A tryptophan in a surface loop, just ahead of the active-site cysteines, is the landmark of this site on thioredoxin from Candidatus Tremblaya phenacola. The binder is a nanobody (VHH) of 112 residues. Every structure here is computed rather than measured, as is every verdict on whether a mutation strengthens or weakens binding.

Target sequence: MSNYNITHLNDECFDKKIKELKGLGLVVFWAEWCGSCKLMFSVLNELIKELNIKVSIAKVNIDENNITAVKYEIRSIPTLLLFHDGKLIDNKIGALSKEQLKELITKGLNSN

Starting nanobody: EVQLVESGGGLVQAGGSLRLSCVASGITIEGNYIAWYRQPPGNERDWVATIYNDGTGYADSVKGRFTVSRDNAKNTLYLQMNSLEPEDTATYYCWDLPHRIWGQGTLVTVSS

Backbone model:
């Protein structure tokens, strides 16, 4: 279990991978040129280690995955989708601070 | 009514240059994720370049040769294509993420 285990999802596999997801999953829509997206991934990795919690993290490159971006009405990046057991339970638009990310994840865990 | 209209395509010899334009009407493109894609003959649409706010991104195959830019006053997206290769032959489209619309395309043919 390393911060390097961020799963790359694409238009072909997204639905299957989300349906198979157990527990809390966070999906980040991003692009390679998006510096704030990359900074947020660094903060996410730090936060996951700090909280010692199990969260599946995935990312979708919107330059290459228009179908998924359209399906979830992604209008900007970064955008975060929070899933629990394959069901969308929350979304956030924009780069989140460490505290905002902590609040999002903690709220998702408590929604059981 | 939202419309994107591409222009500037044509026939050019390898090593040459072209500048494509995508004029938007019915929306303001400032700040939006807006991108160039291309569809080579008989192939699927591939990402080329994106501009979002003041950040830019490029596919590896065009990096260093193509430059995306935006003129907010003219509500126009540009693609400057230099050092063109026959493999750049494609119909070029612009795409605006917030409104999920494609232009009609402009054909670029690069002869050897």
């Amino acid at each position: 279990m390393s911060n390097y285990n961020i799963t790359h999802l694409n238009d072909e596999c997204f639905d299957k991978k989300i349906k198979e997801l157990k527990g809390l999953g966070l999906v980040v829509f991003w692009a390679e040129w998006c510096g704030s997206c990359k900074l947020m991934f660094s903060v996410l990795n730090e936060l996951i280690k700090e909280l010692n919690i199990k969260v599946s993290i995935a990312k979708v490159n919107i330059d290459e995955n228009n179908i998924t971006a359209v399906k979830y009405e992604i209008r900007s990046i970064p955008t975060l989708l929070l899933f629990h057991d394959g069901k969308l339970i929350d979304n956030k638009i924009g780069a989140l601070s460490k505290e905002q990310l902590k609040e999002l994840i903690t709220k998702g865990l408590n929604s059981n | 009514e939202v419309q994107l209209v591409e222009s500037g395509g044509g026939l050019v010899q390898a090593g040459g240059s072209l500048r494509l334009s995508c004029v938007a009407s019915g929306i303001t493109i400032e700040g939006n994720y807006i991108a160039w894609y291309r569809q080579p003959p008989g192939n699927e649409r591939d990402w080329v370049a994106t501009i979002y706010n003041d950040g830019t991104g490029y596919a590896d195959s065009v990096k260093g040769r193509f430059t995306v830019s935006r003129d907010n006053a003219k509500n126009t997206l540009y693609l400057q294509m230099n050092s063109l290769e026959p493999e750049d032959t494609a119909t070029y489209y612009c795409w605006d993420l917030p409104h999920r619309i494609w232009g009609q395309g402009t054909l670029v043919t690069v002869s050897s």

Numbering is sequential along each chain and follows no antibody scheme. In the starting model, the nanobody's CDR1, CDR2 and neighboring framework gather around target W33 and D63, while CDR3 lies along the target from N66 to R75. Each mutant is compared with the template, meaning the best design so far.

## Mutant 1: T56->D

There is reason to expect that T56->D makes binding to the target much weaker. Binder T56, in CDR2, only grazes target W33, yet with aspartate the complex cannot be modelled reliably. So marginal a contact does not explain the loss. The template keeps threonine.

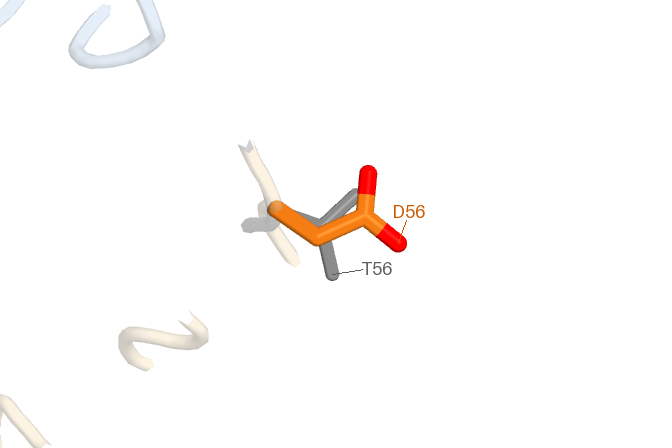
T56->D, with no target residue near enough to draw; close-ups show the old side chain in gray, the new one in orange and target residues in blue. These views use one predicted model apiece and draw its polar contacts as dashes; a bond that most other predictions lack is treated as absent in the text.

## Mutant 2: L97->S

If L97->S is introduced, binding is predicted to weaken sharply. Binder L97, in CDR3, rests against target I74 and R75, and the serine mutant finds no dependable placement. A short, polar side chain presumably cannot cover the surface that leucine buries, so leucine stays.

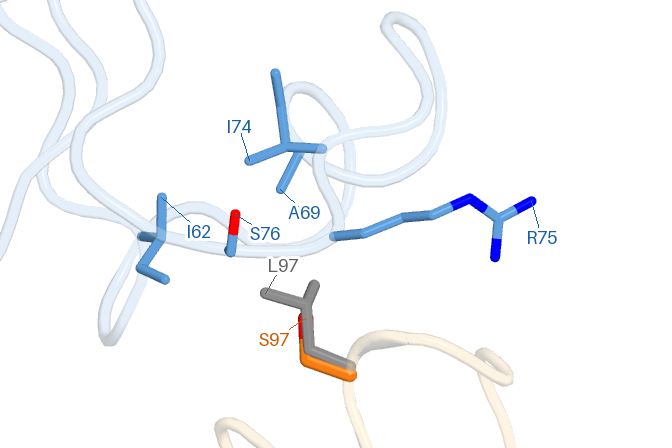
L97->S overlaid on the template's pose, near target I62, I74 and R75.

## Mutant 3: L97->F

For the L97->F mutant, predicted binding deteriorates. The ring retains leucine's contacts with target I74 and R75 and adds I62 and S76. Elsewhere, binder Y37 loses its hydrogen bond to target N66, and binder W47 and Y52 leave target W33 and I77, respectively. Phenylalanine offers nonpolar surface but perhaps in a less suitable shape. It is not adopted.

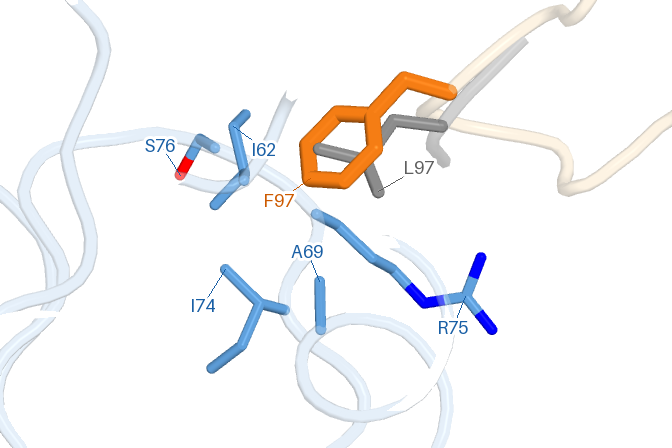
L97->F beside target I62, I74, R75 and S76.

## Mutant 4: T50->R

There is reason to expect that T50->R greatly weakens binding. Binder T50, in CDR2, sits against target W33 and hydrogen-bonds to D63. Arginine could in principle pair with that aspartate, but no convincing complex emerges, probably because it is too long for a space that threonine fits. The template is unchanged.

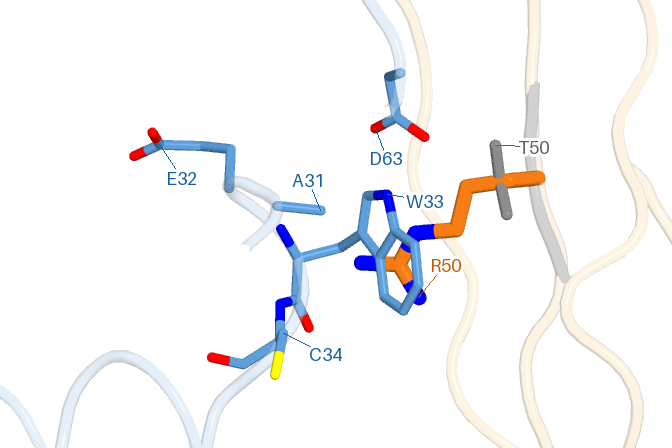
T50->R overlaid on the template's pose, near target W33 and D63.

## Mutant 5: Y33->F

With Y33->F in the binder, binding is predicted to fall steeply. This CDR1 tyrosine lies against target W33, I62 and D63 and hydrogen-bonds to D63. Phenylalanine lacks only the hydroxyl, yet the mutant's placement becomes uncertain. That points to the hydrogen bond as a key interaction, and tyrosine is retained.

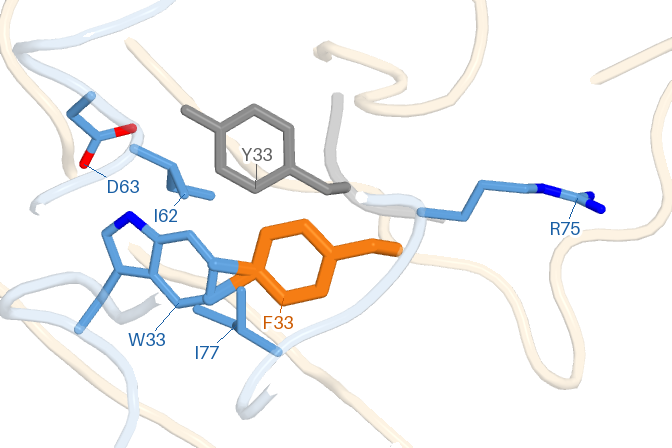
Y33->F among target W33, I62, D63, R75 and I77.

## Mutant 6: R100->G

For the R100->G mutant, modelled binding declines. Binder R100, in CDR3, leans on target V70 and E73 but brings its positive charge near target R75. Glycine removes that like-charge pairing along with the packing, leaving just a faint touch on V70. The lost surface seems to outweigh any electrostatic relief, and the mutation is dropped.

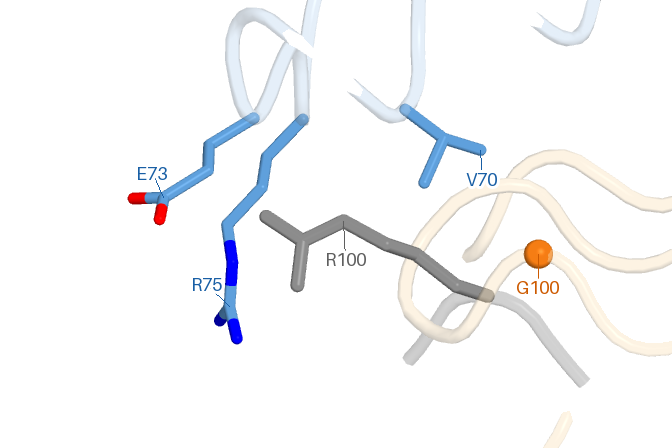
R100->G near target V70, E73 and R75.

## Mutant 7: L97->A

There is reason to expect that L97->A makes binding far weaker. Where leucine meets target I74 and R75, alanine offers only a methyl group, and no trustworthy arrangement results. Since alanine is nonpolar, serine's similar outcome likely reflects missing bulk more than added polarity. Leucine remains.

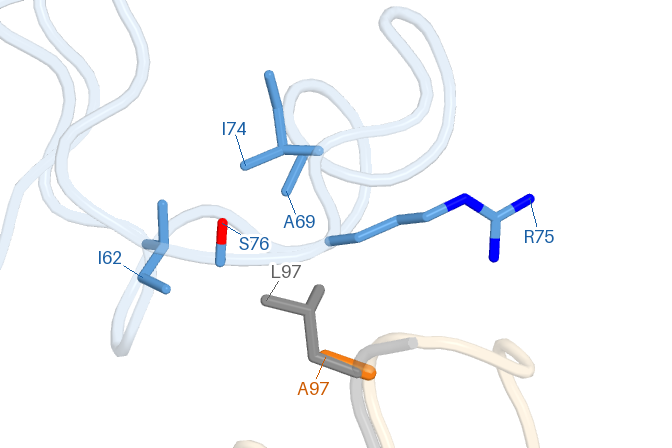
L97->A overlaid on the template's pose, near target I62, I74 and R75.

## Mutant 8: Y33->I

If Y33->I is introduced, binding is expected to suffer badly. Isoleucine has neither the ring that lies against target W33 and I62 nor the hydroxyl that bonds to D63, and the nanobody cannot be placed with confidence. As with phenylalanine, hydrophobicity alone appears insufficient. The template keeps tyrosine.

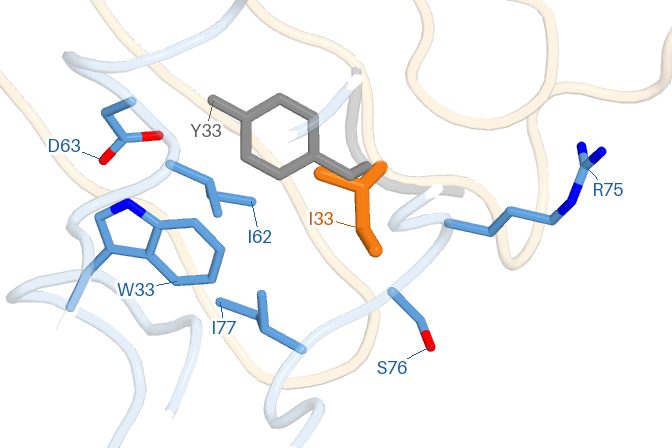
Y33->I overlaid on the template's pose, near target W33, I62 and D63.

## Mutant 9: Y52->F

For the Y52->F mutant, binding is predicted to worsen. Binder Y52, in CDR2, contacts target W33 and I77, while the phenylalanine version yields no reliable complex. The hydroxyl makes no hydrogen bond to the target in this template, so the contacts leave the result unexplained. The mutation is set aside.

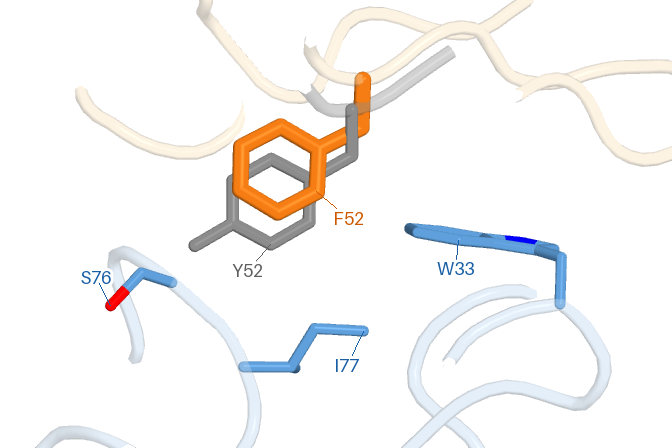
Y52->F beside target W33, S76 and I77.

## Mutant 10: P98->R

There is reason to expect that P98->R weakens binding. Binder P98, in CDR3, hydrogen-bonds to target R75 through its backbone. In the mutant the nanobody shifts, and the arginine lies against target W33 instead. Binder Y37 parts from target N66, and binder W47 from target W33. Proline's rigidity may hold the loop in a favorable shape, and it stays.

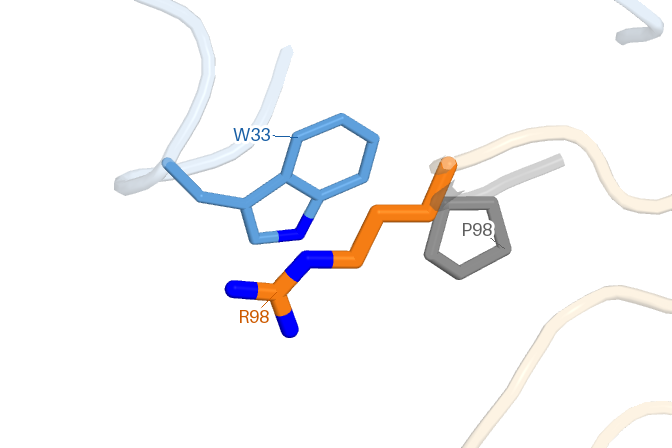
P98->R near target W33, with the template laid onto the mutant's pose.

## Mutant 11: R100->H

If R100->H is introduced, binding is predicted to improve. Histidine preserves arginine's contacts with target V70 and E73, packs against R75 and hydrogen-bonds to the backbone of I74. Being mostly neutral, it plausibly eases the repulsion from R75 while supplying the surface that glycine lacks.

Binder L97 now also reaches target I62 and S76, and binder W47 trades target W33 for E64. Binder Y37 loses its bond to target N66, and binder Y52 its contact with target I77. The same losses accompany L97->F, so they alone do not seem to decide an outcome. This mutant becomes the template.

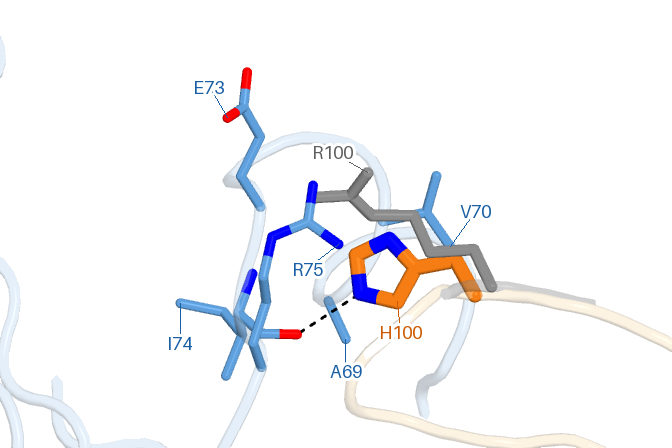
R100->H among target V70, E73, I74 and R75.

## Mutant 12: T50->K

For the T50->K mutant, predicted binding drops sharply. Threonine's fit against target W33 and its hydrogen bond to D63 give way to a poorly defined complex. Lysine is slimmer than arginine but still long, and an opposite charge to D63 apparently does not compensate. Threonine is kept.

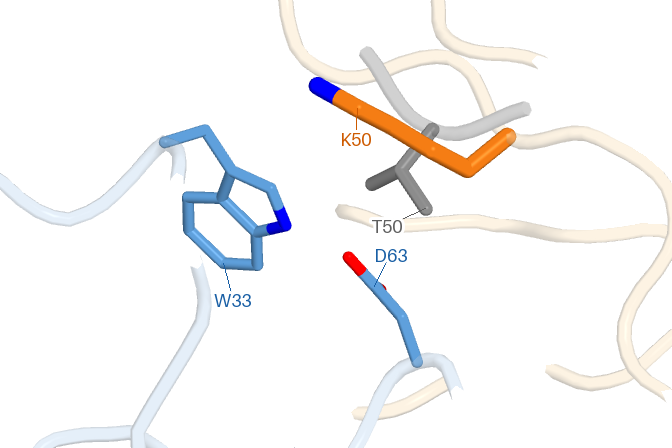
T50->K beside target W33 and D63.

## Mutant 13: Y33->F

There is reason to expect that Y33->F, now alongside binder H100, makes binding much weaker. Without the hydroxyl that bonds to target D63, there is again no credible placement. The gain in CDR3 does not appear to relax this requirement in CDR1, so tyrosine stays.

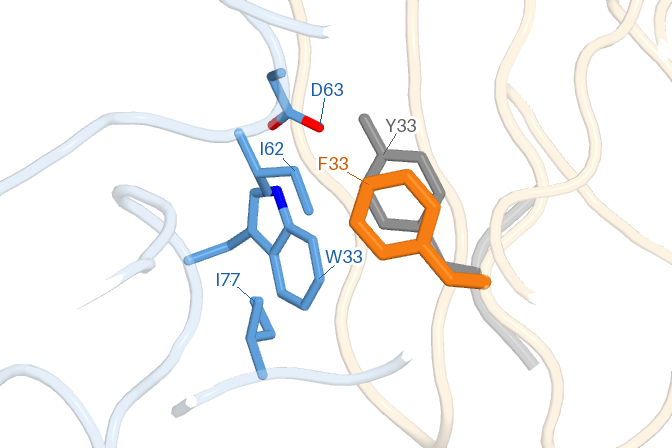
Y33->F among target W33, I62, D63 and I77.

## Mutant 14: L97->V

With L97->V in the binder, binding is predicted to weaken greatly. Leucine in this template touches target I62, I74, R75 and S76, whereas the valine mutant has no well-supported position. Valine is similarly hydrophobic but shorter and branched nearer the backbone, which suggests that reach matters. The template is unchanged.

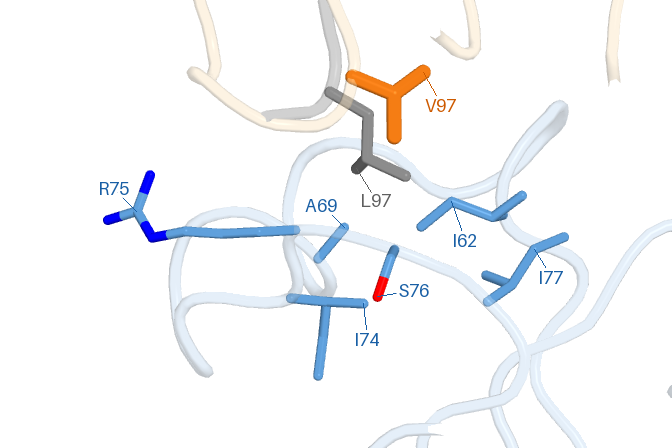
L97->V overlaid on the template's pose, near target I62, I74, R75 and S76.

## Mutant 15: I34->M

For the I34->M mutant, predicted binding improves. Neither residue at this CDR1 position makes a persistent contact with the target. Around it, binder Y37 regains its hydrogen bond to target N66, binder W47 returns from target E64 to W33, and binder Y52 bonds to the backbone of target I77. The effect looks indirect: methionine may repack the nanobody's interior and adjust the binding face. The mutation joins H100 in the template.

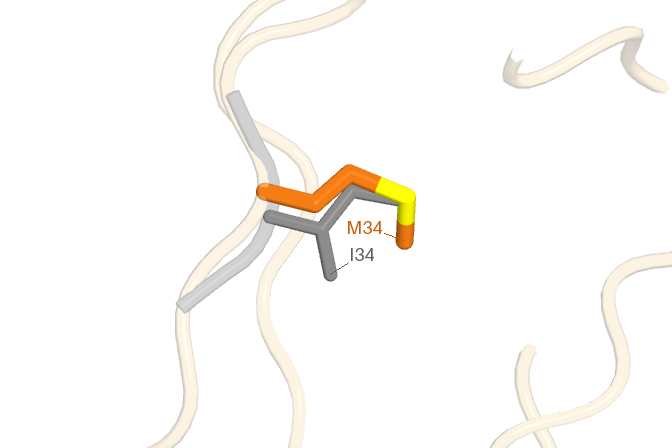
I34->M, with no target residue near enough to draw.

## Mutant 16: G57->W

There is reason to expect that G57->W makes binding far weaker. Binder G57, in CDR2, just brushes target W33, and with tryptophan no dependable complex is found. A large ring may crowd the space beside target W33, or the loop may need glycine's backbone freedom. Glycine remains.

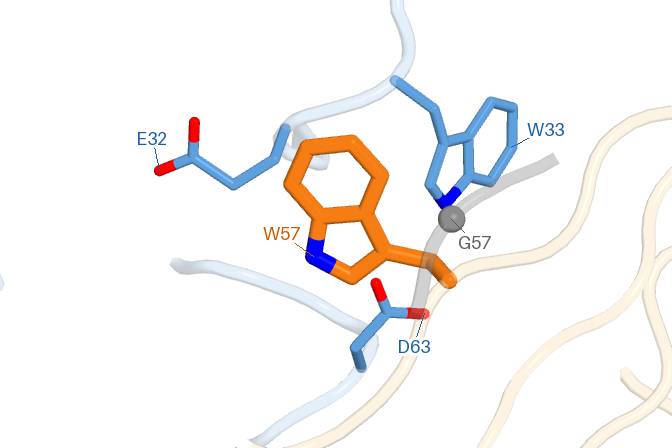
G57->W near target E32, W33 and D63.

## Mutant 17: T50->H

If T50->H is introduced, binding is predicted to fall steeply. Histidine can form hydrogen bonds, but in threonine's place between target W33 and D63 it gives no reliable model. Because a mostly neutral ring fares as poorly as arginine and lysine, size is the likelier shared problem. The template keeps threonine.

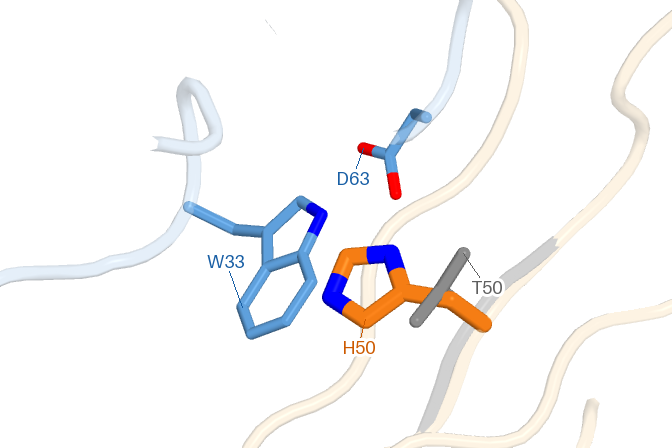
T50->H overlaid on the template's pose, near target W33 and D63.

## Mutant 18: G55->E

For the G55->E mutant, binding is predicted to strengthen. Binder G55, in CDR2, has no lasting contact with the target. Glutamate lies along target W33 and hydrogen-bonds to the backbone of G35. Its length probably lets the carboxylate reach a backbone amide while its methylenes cover part of the tryptophan. The mutation is carried into the template.

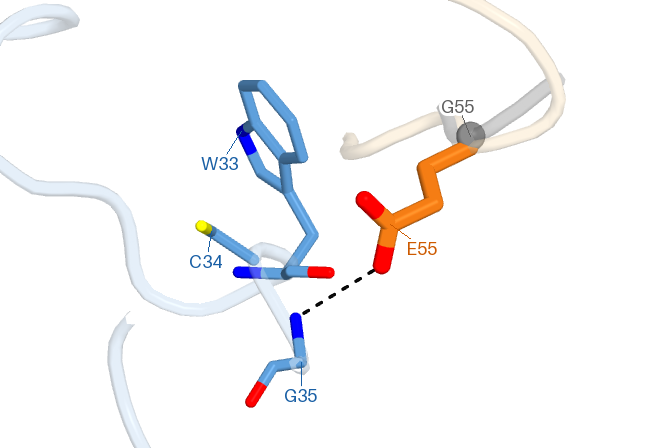
G55->E beside target W33, C34 and G35.

## Mutant 19: L97->K

There is reason to expect that L97->K greatly weakens binding. Leucine's contacts with target I62, I74, R75 and S76 give way to an uncertain placement. Lysine has the length, but would bring a positive charge to a partly nonpolar patch next to R75, which is presumably costly. Leucine is retained.

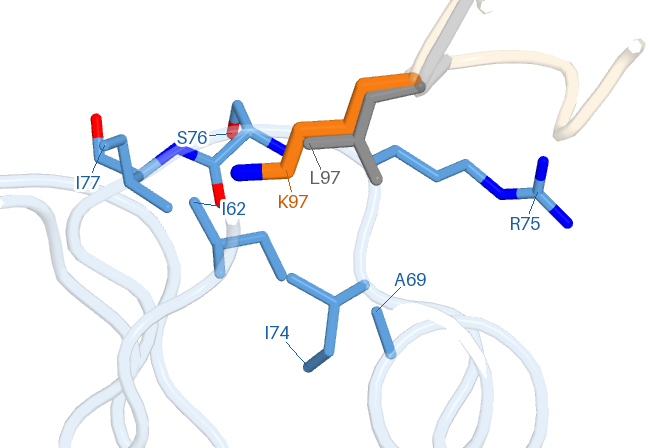
L97->K overlaid on the template's pose, near target I62, I74, R75 and S76.

## What the predictions favor

The best design carries I34->M, G55->E and R100->H. Its predicted binding is far better than that of the starting nanobody, and its interface is modelled with confidence.

Final nanobody: EVQLVESGGGLVQAGGSLRLSCVASGITIEGNYMAWYRQPPGNERDWVATIYNDETGYADSVKGRFTVSRDNAKNTLYLQMNSLEPEDTATYYCWDLPHHIWGQGTLVTVSS

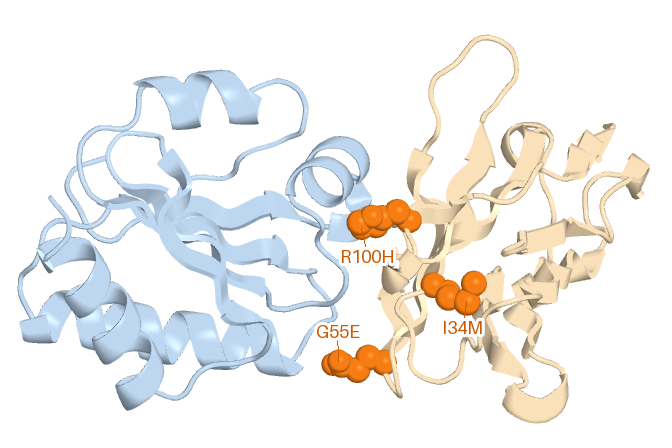
The final complex, with the target in pale blue, the binder in pale orange and the side chains that differ from the start as orange spheres.

Around target W33 and D63, the predictions favor close packing and well-placed hydroxyls: tyrosine at binder position 33 and a compact threonine at 50, both bonding to D63. Tyrosine at 52 and glutamate at 55 add contact with target W33 and hydrogen-bond to the target backbone at I77 and G35, respectively. Binder Y37, W47, W95 and W102 also line the final interface, but are never mutated, so their contributions are untested.

On the CDR3 side, the target patch of I62, I74, R75 and S76 favors a nonpolar side chain of leucine's size and shape at binder position 97. Proline is preferred to arginine at 98, and histidine at 100 covers target V70, E73 and R75 while bonding to the backbone of I74. Behind the interface, methionine at binder position 34 appears to help indirectly.

The predictions argue against removing the hydroxyl at binder positions 33 or 52, enlarging 50, putting aspartate at 56 or tryptophan at 57, and using a shorter, aromatic or charged residue at 97. Near target R75, they favor avoiding positive charge without giving up side-chain packing.